Substitutions in a nanobody designed against a bacterial acylphosphatase

Target, a bacterial acylphosphatase: MKGTRWLFSGRVQGVGFRWTCAERARLLGLDGWVRNLPDGRVEVLAQGPAGLVRQLLDHMKSNPGSIHVDTVTESPEPAEPAEPGFRVRR

Starting nanobody, numbered sequentially along the chain: EVQLVESGGGQVETGGSLRLSCQASGSTPPFKAMAWFRQRPGKEREFVATIPIPINVPTYGSSVKGRFTISRDNAKSTVYLQMNSLKPEDTAVYYCYAKGISIDSWGQGTQVTVSS

This is the structural model for those sequences.
């Protein structure tokens, strides 16, 4: 399994992004985490089969609730074991 | 050790139906989700459907939505994939996947061939 890292820009802090992301990731069975960055972006690490990782991305880009994603930057992460579960980080 | 065994594959004509089964056996920890993936010849493995446990909130890949249905029987540790309105593009090896707490498991796959 490889991890994928995203940086989400837009109306993504203070609008329930982290909770929405974690809830969806848990339903998909993904490991990883989500956190707010000081620059106003949200950072997500998702680990699992590539197809399930894509489902999480597609969900967040659909602008659920009050979330409005302008851009997403994606990068691969080195293959390392993730802690089980998906959590909100600081 | 968990073993996932797929069954129900075979050859069917365009427009036909097949039902795949995946049974978990061995030392089965609680699963958080089960899923189906497929690998077409010369392609990477792609997502087909997933269902979390214990909540029945399935998710489908866009190419199969409306035609395929994932379901499960928790008493038998079994997940199913009902495939309707099959197309030649659905020809692939179908793999069962189970997400555990710490360890993920994959089946060895079952071939589905859809003829014109």
């Amino acid at each position: 399994m490889k991890g994928t890292r995203w940086l989400f820009s837009g109306r993504v802090q203070g609008v329930g992004f982290r909770w929405t992301c974690a809830e969806r990731a848990r339903l998909l069975g993904l490991d990883g985490w989500v956190r707010n960055l000081p620059d106003g972006r949200v950072e997500v690490l998702a680990q699992g089969p590539a197809g399930l990782v894509r489902q999480l991305l597609d969900h967040m880009k659909s602008n659920p609730g009050s979330i409005h994603v302008d851009t997403v930057t994606e990068s691969p992460e080195p293959a390392e074991p993730a802690e089980p579960g998906f959590r909100v980080r600081r | 050790e968990v073993q996932l065994v797929e069954s129900g594959g075979g050859q069917v004509e365009t427009g036909g139906s097949l039902r795949l089964s995946c049974q978990a056996s061995g030392s089965t920890p609680p699963f958080k989700a089960m899923a189906w993936f497929r690998q077409r010849p010369g392609k990477e493995r792609e997502f087909v459907a997933t269902i979390p446990i214990p909540i029945n909130v399935p998710t489908y890949g866009s190419s199969v939505k409306g035609r395929f249905t994932i379901s499960r029987d928790n008493a038998k540790s079994t997940v199913y994939l009902q495939m309707n309105s099959l197309k030649p593009e659905d020809t692939a090896v179908y793999y069962c996947y189970a997400k555990g707490i710490s360890i993920d498991s994959w089946g060895q796959g079952t071939q589905v061939t859809v003829s014109s």

All structures and effects on binding described here were computed, and none was measured.

1. The first candidate, T59H/Y97F, altered two contacts of the starting design, which served as the baseline. In the nanobody, Thr59 of CDR2 hydrogen-bonded to target Arg24 and lay against Leu28, while Tyr97 of CDR3 rested on target Pro49. The pair was predicted to impair binding. No reliable pose emerged, and the effects of the bulkier histidine and the missing tyrosine hydroxyl could not be separated.

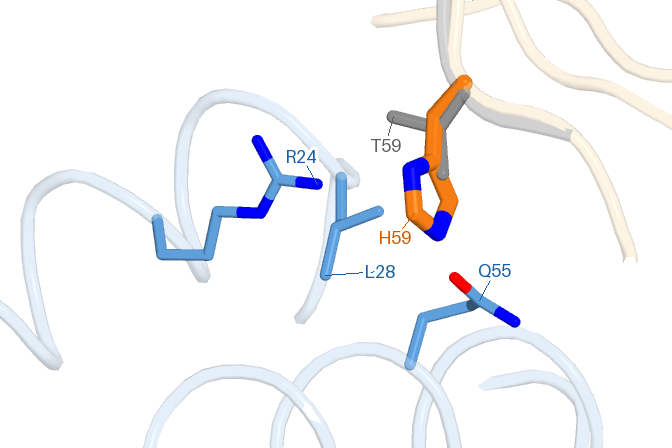
T59H laid onto the earlier pose near target Arg24, Leu28 and Gln55, with the old side chain gray, the new one orange and target residues blue. The close-ups each come from a single predicted structure, whose polar contacts are dashed; only those that persist from model to model count as bonds in the text.

2. Y97M replaced the aromatic ring on target Pro49 with a flexible, nonpolar chain. This candidate came out behind in the prediction. Its placement was uncertain, which suggested that hydrophobicity alone could not replace a flat ring stacked against proline.

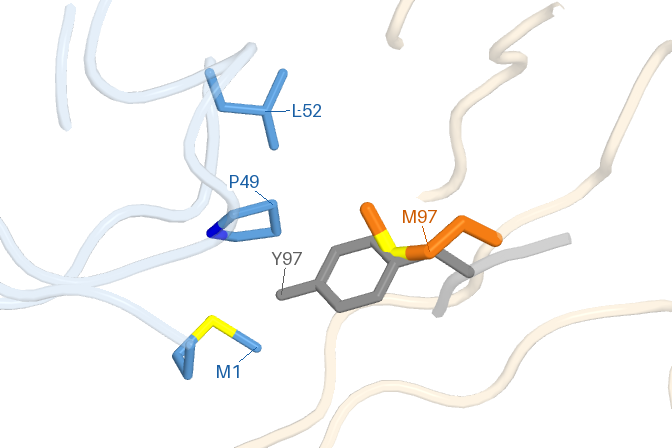
Y97M with target Met1, Pro49 and Leu52.

3. K99T shortened a CDR3 lysine that lay against target Gly29 and formed a salt bridge with Asp31. The result was a predicted loss. The model found no dependable pose, plausibly because threonine had neither the reach nor the charge to pair with the aspartate.

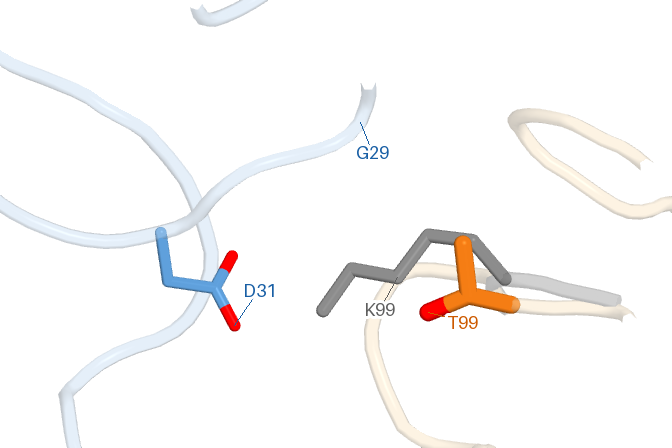
K99T laid onto the earlier pose, with target Gly29 and Asp31.

4. S102R enlarged a CDR3 serine that only grazed Pro84, in a loop of the target. The substitution was predicted to be advantageous and entered the baseline. Arg102 now lay against Pro84, as did its nanobody neighbor Ile101. No salt bridge appeared, so the benefit probably came from the long side chain covering more of the proline.

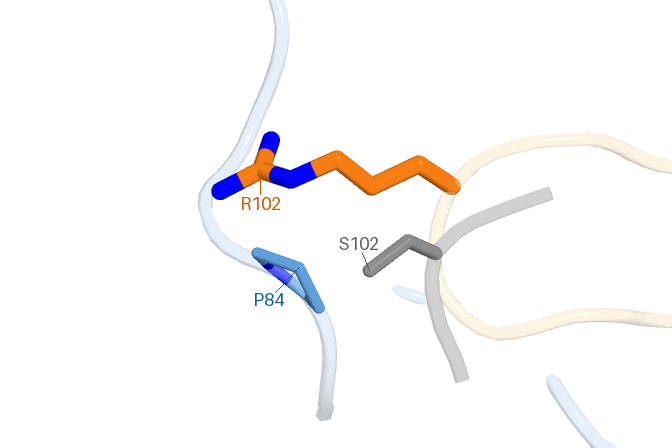
S102R beside target Pro84.

5. I101N/R102K changed both nanobody residues resting on target Pro84. By the model, this candidate was less likely to bind than the baseline. Asn101 still met the proline, but Lys102 made no lasting contact. Positive charge at position 102 thus seemed insufficient to hold that contact, although the more polar residue at 101 may also have contributed to the loss.

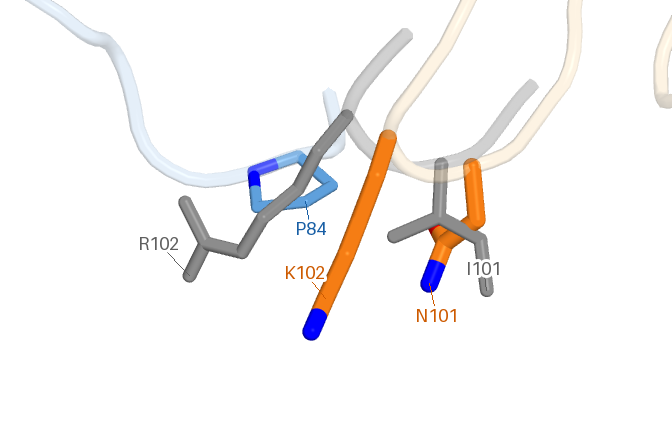
I101N/R102K beside target Pro84.

6. I55V/R102S trimmed a CDR2 isoleucine with no consistent target contact and returned the arginine on target Pro84 to serine. The combination was predicted to be damaging. Val55 only brushed target Leu27, Ser102 scarcely reached Pro84, and nanobody Asp104 lost its contact with target Met1. This agreed with the earlier benefit of arginine, though the valine's share was unknown.

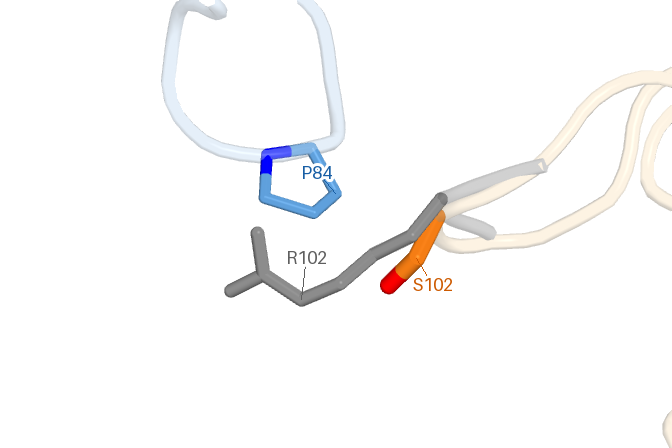
R102S beside target Pro84.

7. Y97F/D104S removed the hydroxyl from the tyrosine on target Pro49 and the charge from the CDR3 aspartate touching target Met1. A large predicted loss followed, with no trustworthy pose. Both candidates containing Phe97 had now fallen behind, hinting that the hydroxyl mattered, but each carried a second substitution.

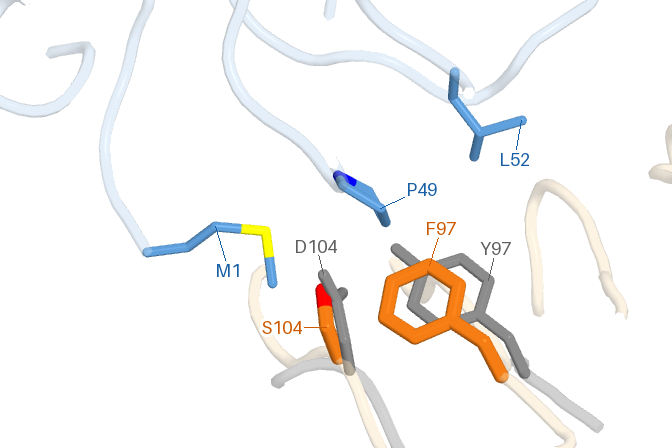
Y97F/D104S with target Met1, Pro49 and Leu52.

8. T50I/K99N altered the CDR2 threonine lying against target Leu52 and the lysine paired with target Asp31. The candidate came out far behind in the prediction and could not be placed with confidence. Losing the salt bridge was a likely cause, given the result for K99T, while the effect of the larger isoleucine remained unresolved.

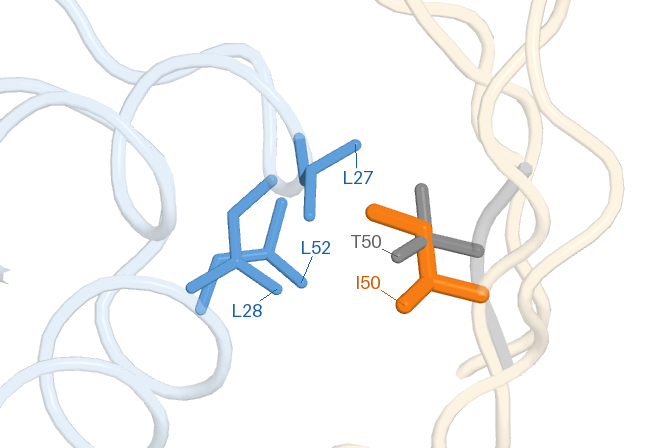
T50I with target Leu27, Leu28 and Leu52.

9. K99Y exchanged the same lysine, the partner of target Asp31, for a large aromatic residue. It was predicted to impair binding severely. The pose was again unreliable. Since small polar and large aromatic replacements had both fared poorly, the position appeared to need a positive charge within reach of the aspartate.

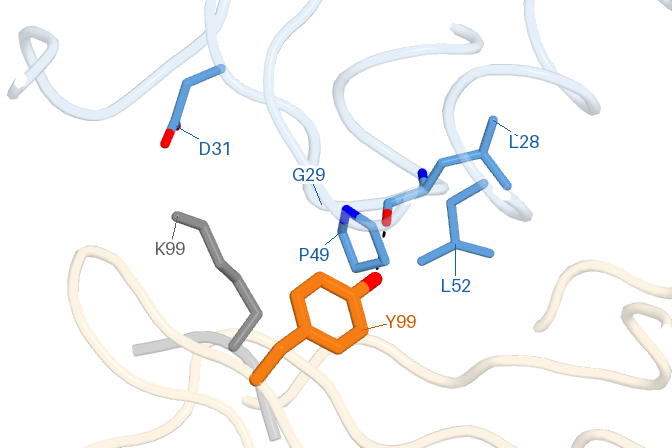
K99Y with target Leu28, Gly29, Asp31, Pro49 and Leu52.

10. A33V/V57F enlarged two nonpolar residues: Ala33 in CDR1, which just reached target Gly29, and Val57 in CDR2, which touched target Leu27. The pair was predicted to improve binding and was carried forward. Val33 fitted against Leu28 and Gly29, Phe57 remained on Leu27, and nanobody Tyr97 added a contact with target Leu52. Nanobody Thr59 and Asp104 parted from Leu28 and Met1, respectively. Fuller burial of the leucines at the end of the target helix probably outweighed these losses, though neither substitution was tested alone.

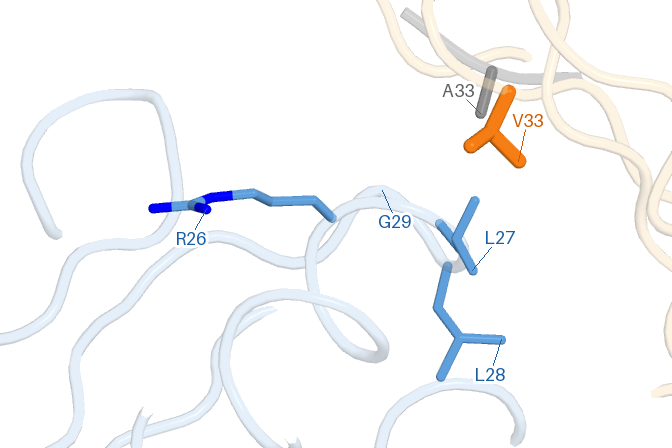
A33V with target Arg26, Leu27, Leu28 and Gly29.

11. K32W/I101R changed a CDR1 lysine at the edge of target Gly85 and the CDR3 isoleucine, which by then only skimmed target Pro84. This candidate came out ahead in the prediction and became the baseline. Trp32 lay across Pro84 and Gly85, and Arg101 also settled on Pro84. A broad indole ring and a long arginine chain could each cover this proline and glycine surface, so the gain could not be assigned to one of them.

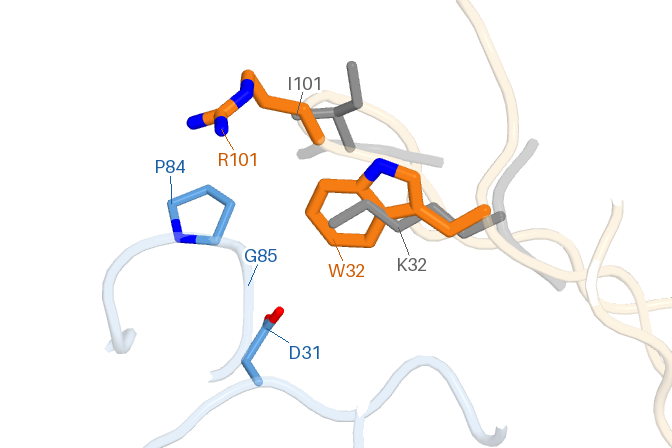
K32W/I101R with target Asp31, Pro84 and Gly85.

12. Y97K put a flexible, charged side chain in place of the ring on target Pro49. The model made this candidate much less likely to bind. No convincing pose was obtained, perhaps because the lysine both removed the ring and brought a charge to a nonpolar patch.

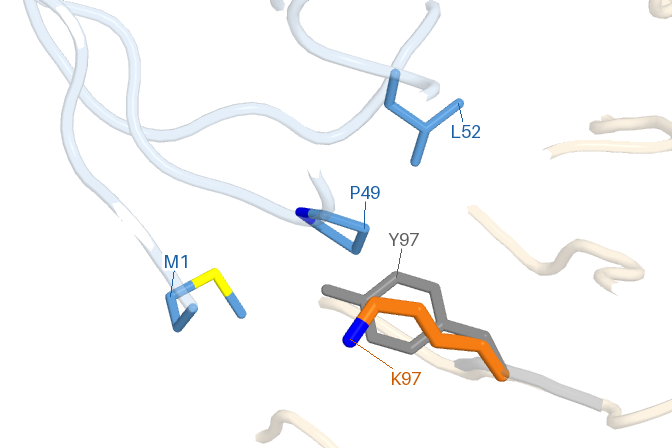
Y97K laid onto the earlier pose, with target Met1, Pro49 and Leu52.

13. Y97Q offered target Pro49 a neutral amide instead of the tyrosine. It was predicted to be highly damaging. Gln97 made no steady contact, and the nanobody shifted: its Phe31 met target Arg26 and Leu27, and its Phe47 met Pro49. Meanwhile Trp32 left target Pro84 and Gly85, and Val33 left Leu28. The tyrosine therefore seemed to help set the orientation of the whole nanobody.

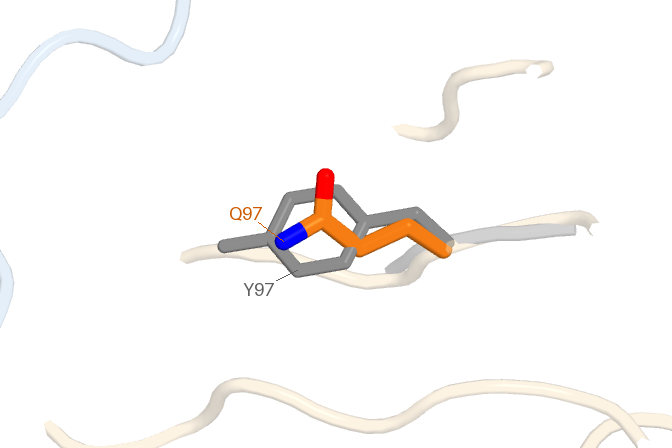
Y97Q, with the old binder laid onto the new pose and no target residue close enough to be drawn.

14. N56D/P58I changed two CDR2 residues, neither in regular contact with the target. The outcome was a large predicted loss. Both new residues also stayed clear of the target, while nanobody Thr50 lost target Leu52 and Asp104 regained Met1. These contacts explained little, although replacing the rigid proline or adding a charge may have disturbed the loop.

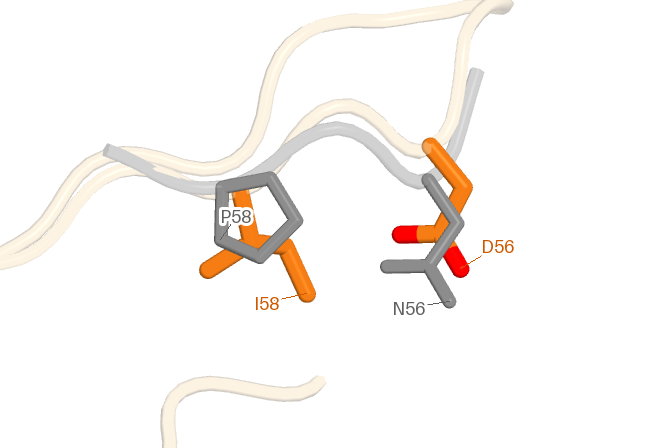
N56D/P58I, with no target residue close enough to be drawn.

15. I53M/P58I combined the same proline substitution with one at Ile53, another CDR2 residue without a stable target contact. Binding was predicted to be strongly impaired. Neither new side chain engaged the target, and the contacts offered no explanation. The shared P58I pointed tentatively to loop conformation.

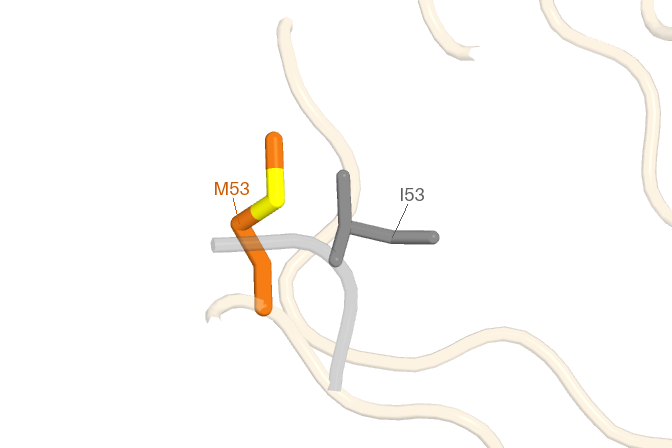
I53M, with no target residue close enough to be drawn.

16. Y97A reduced the side chain on target Pro49 to a methyl group. The candidate fell far behind the baseline in the prediction and had no well-defined pose. As with methionine, lysine and glutamine, the simplest inference was that Pro49 needed the tyrosine's ring against it.

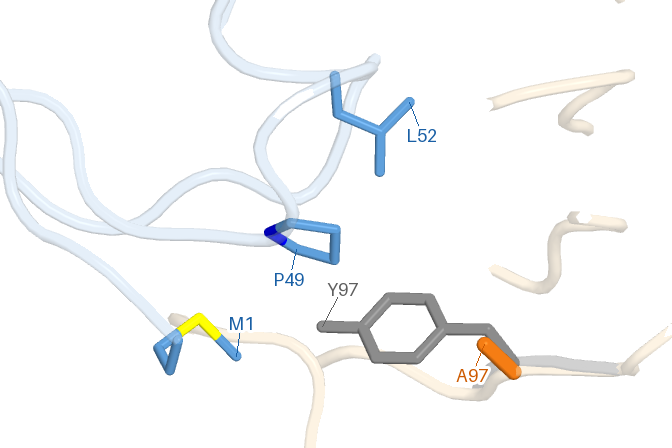
Y97A laid onto the earlier pose, with target Met1, Pro49 and Leu52.

17. P52N/P58I replaced two CDR2 prolines, Pro52 resting on target Leu27 and Pro58 lying away from the target. The pair was predicted to be very damaging. Asn52 kept the contact and added a hydrogen bond to the Leu27 backbone, but nanobody Trp32 lost target Pro84 and Gly85, and Lys99 lost Gly29. The new bond apparently could not offset these losses, which may have reflected a loop no longer constrained by its prolines.

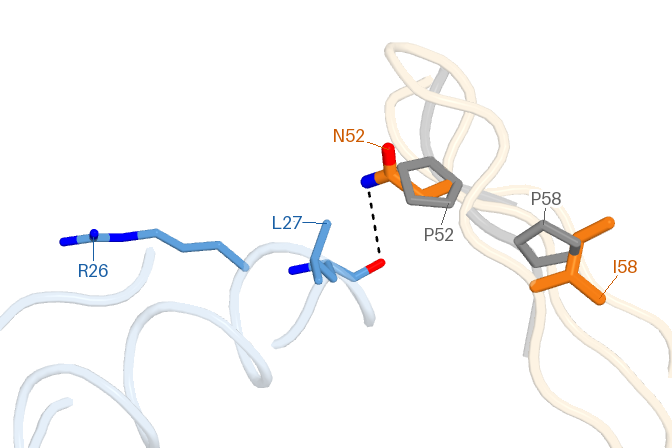
P52N/P58I with target Arg26 and Leu27.

18. P52T/F57S placed small polar residues at two CDR2 positions covering target Leu27. The prediction showed a large loss. Thr52 still touched Leu27, but Ser57 hardly did, and nanobody Thr50 and Lys99 lost their contacts with target Leu52 and Gly29, respectively. Uncovering the leucine and loosening the loop were both plausible causes.

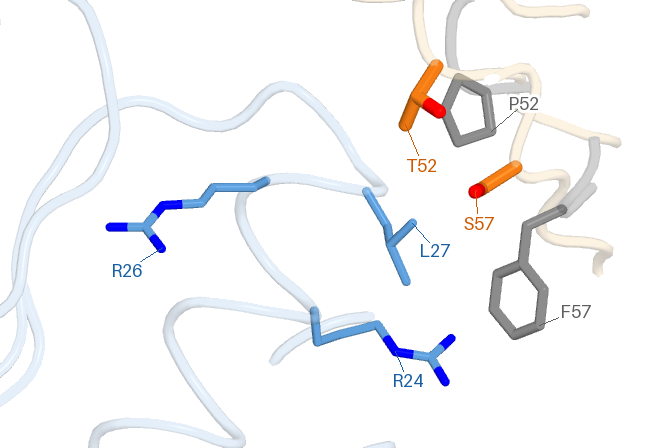
P52T/F57S with target Arg24, Arg26 and Leu27.

The best design was candidate 11, which carried K32W/A33V/V57F/I101R/S102R. It was predicted to bind far better than the starting nanobody, and its interface was modelled with confidence.

Final sequence: EVQLVESGGGQVETGGSLRLSCQASGSTPPFWVMAWFRQRPGKEREFVATIPIPINFPTYGSSVKGRFTISRDNAKSTVYLQMNSLKPEDTAVYYCYAKGRRIDSWGQGTQVTVSS

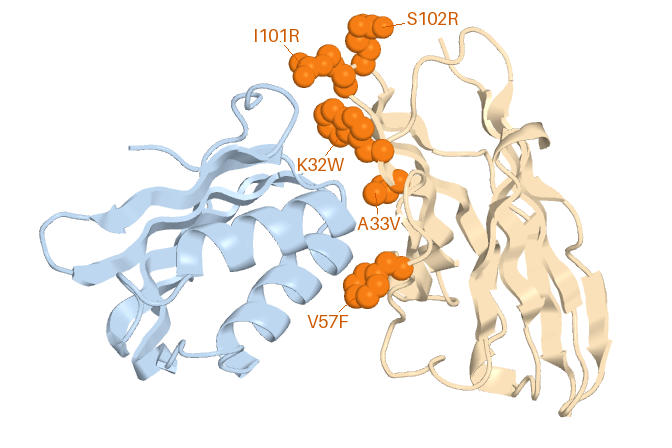
The final complex, with the target pale blue, the nanobody pale orange and side chains that differ from the start shown as orange spheres.

The predictions favored a largely nonpolar interface with one salt bridge. Around target Pro49 and Leu52, they favored nanobody Tyr97, accompanied by Thr50 and the untested framework aromatics Phe37, Phe47 and Trp106. Target Asp31 called for the long, positive side chain of Lys99. Target Leu27, Leu28 and Gly29 were best covered by nonpolar nanobody residues, namely Val33, Pro52, Ile55 and Phe57. Near target Pro84 and Gly85, large side chains were preferred: Trp32, Arg101 and Arg102, although the last was no longer among the final contacts.

The predictions argued against replacing nanobody Tyr97, removing the charge at position 99, or putting small polar residues over target Leu27. They also favored keeping Pro52 and Pro58 in CDR2, with the caveat that neither was changed alone. Every candidate lacking one of these prolines fell far behind in the prediction, even when it gained a hydrogen bond or altered only residues outside the interface.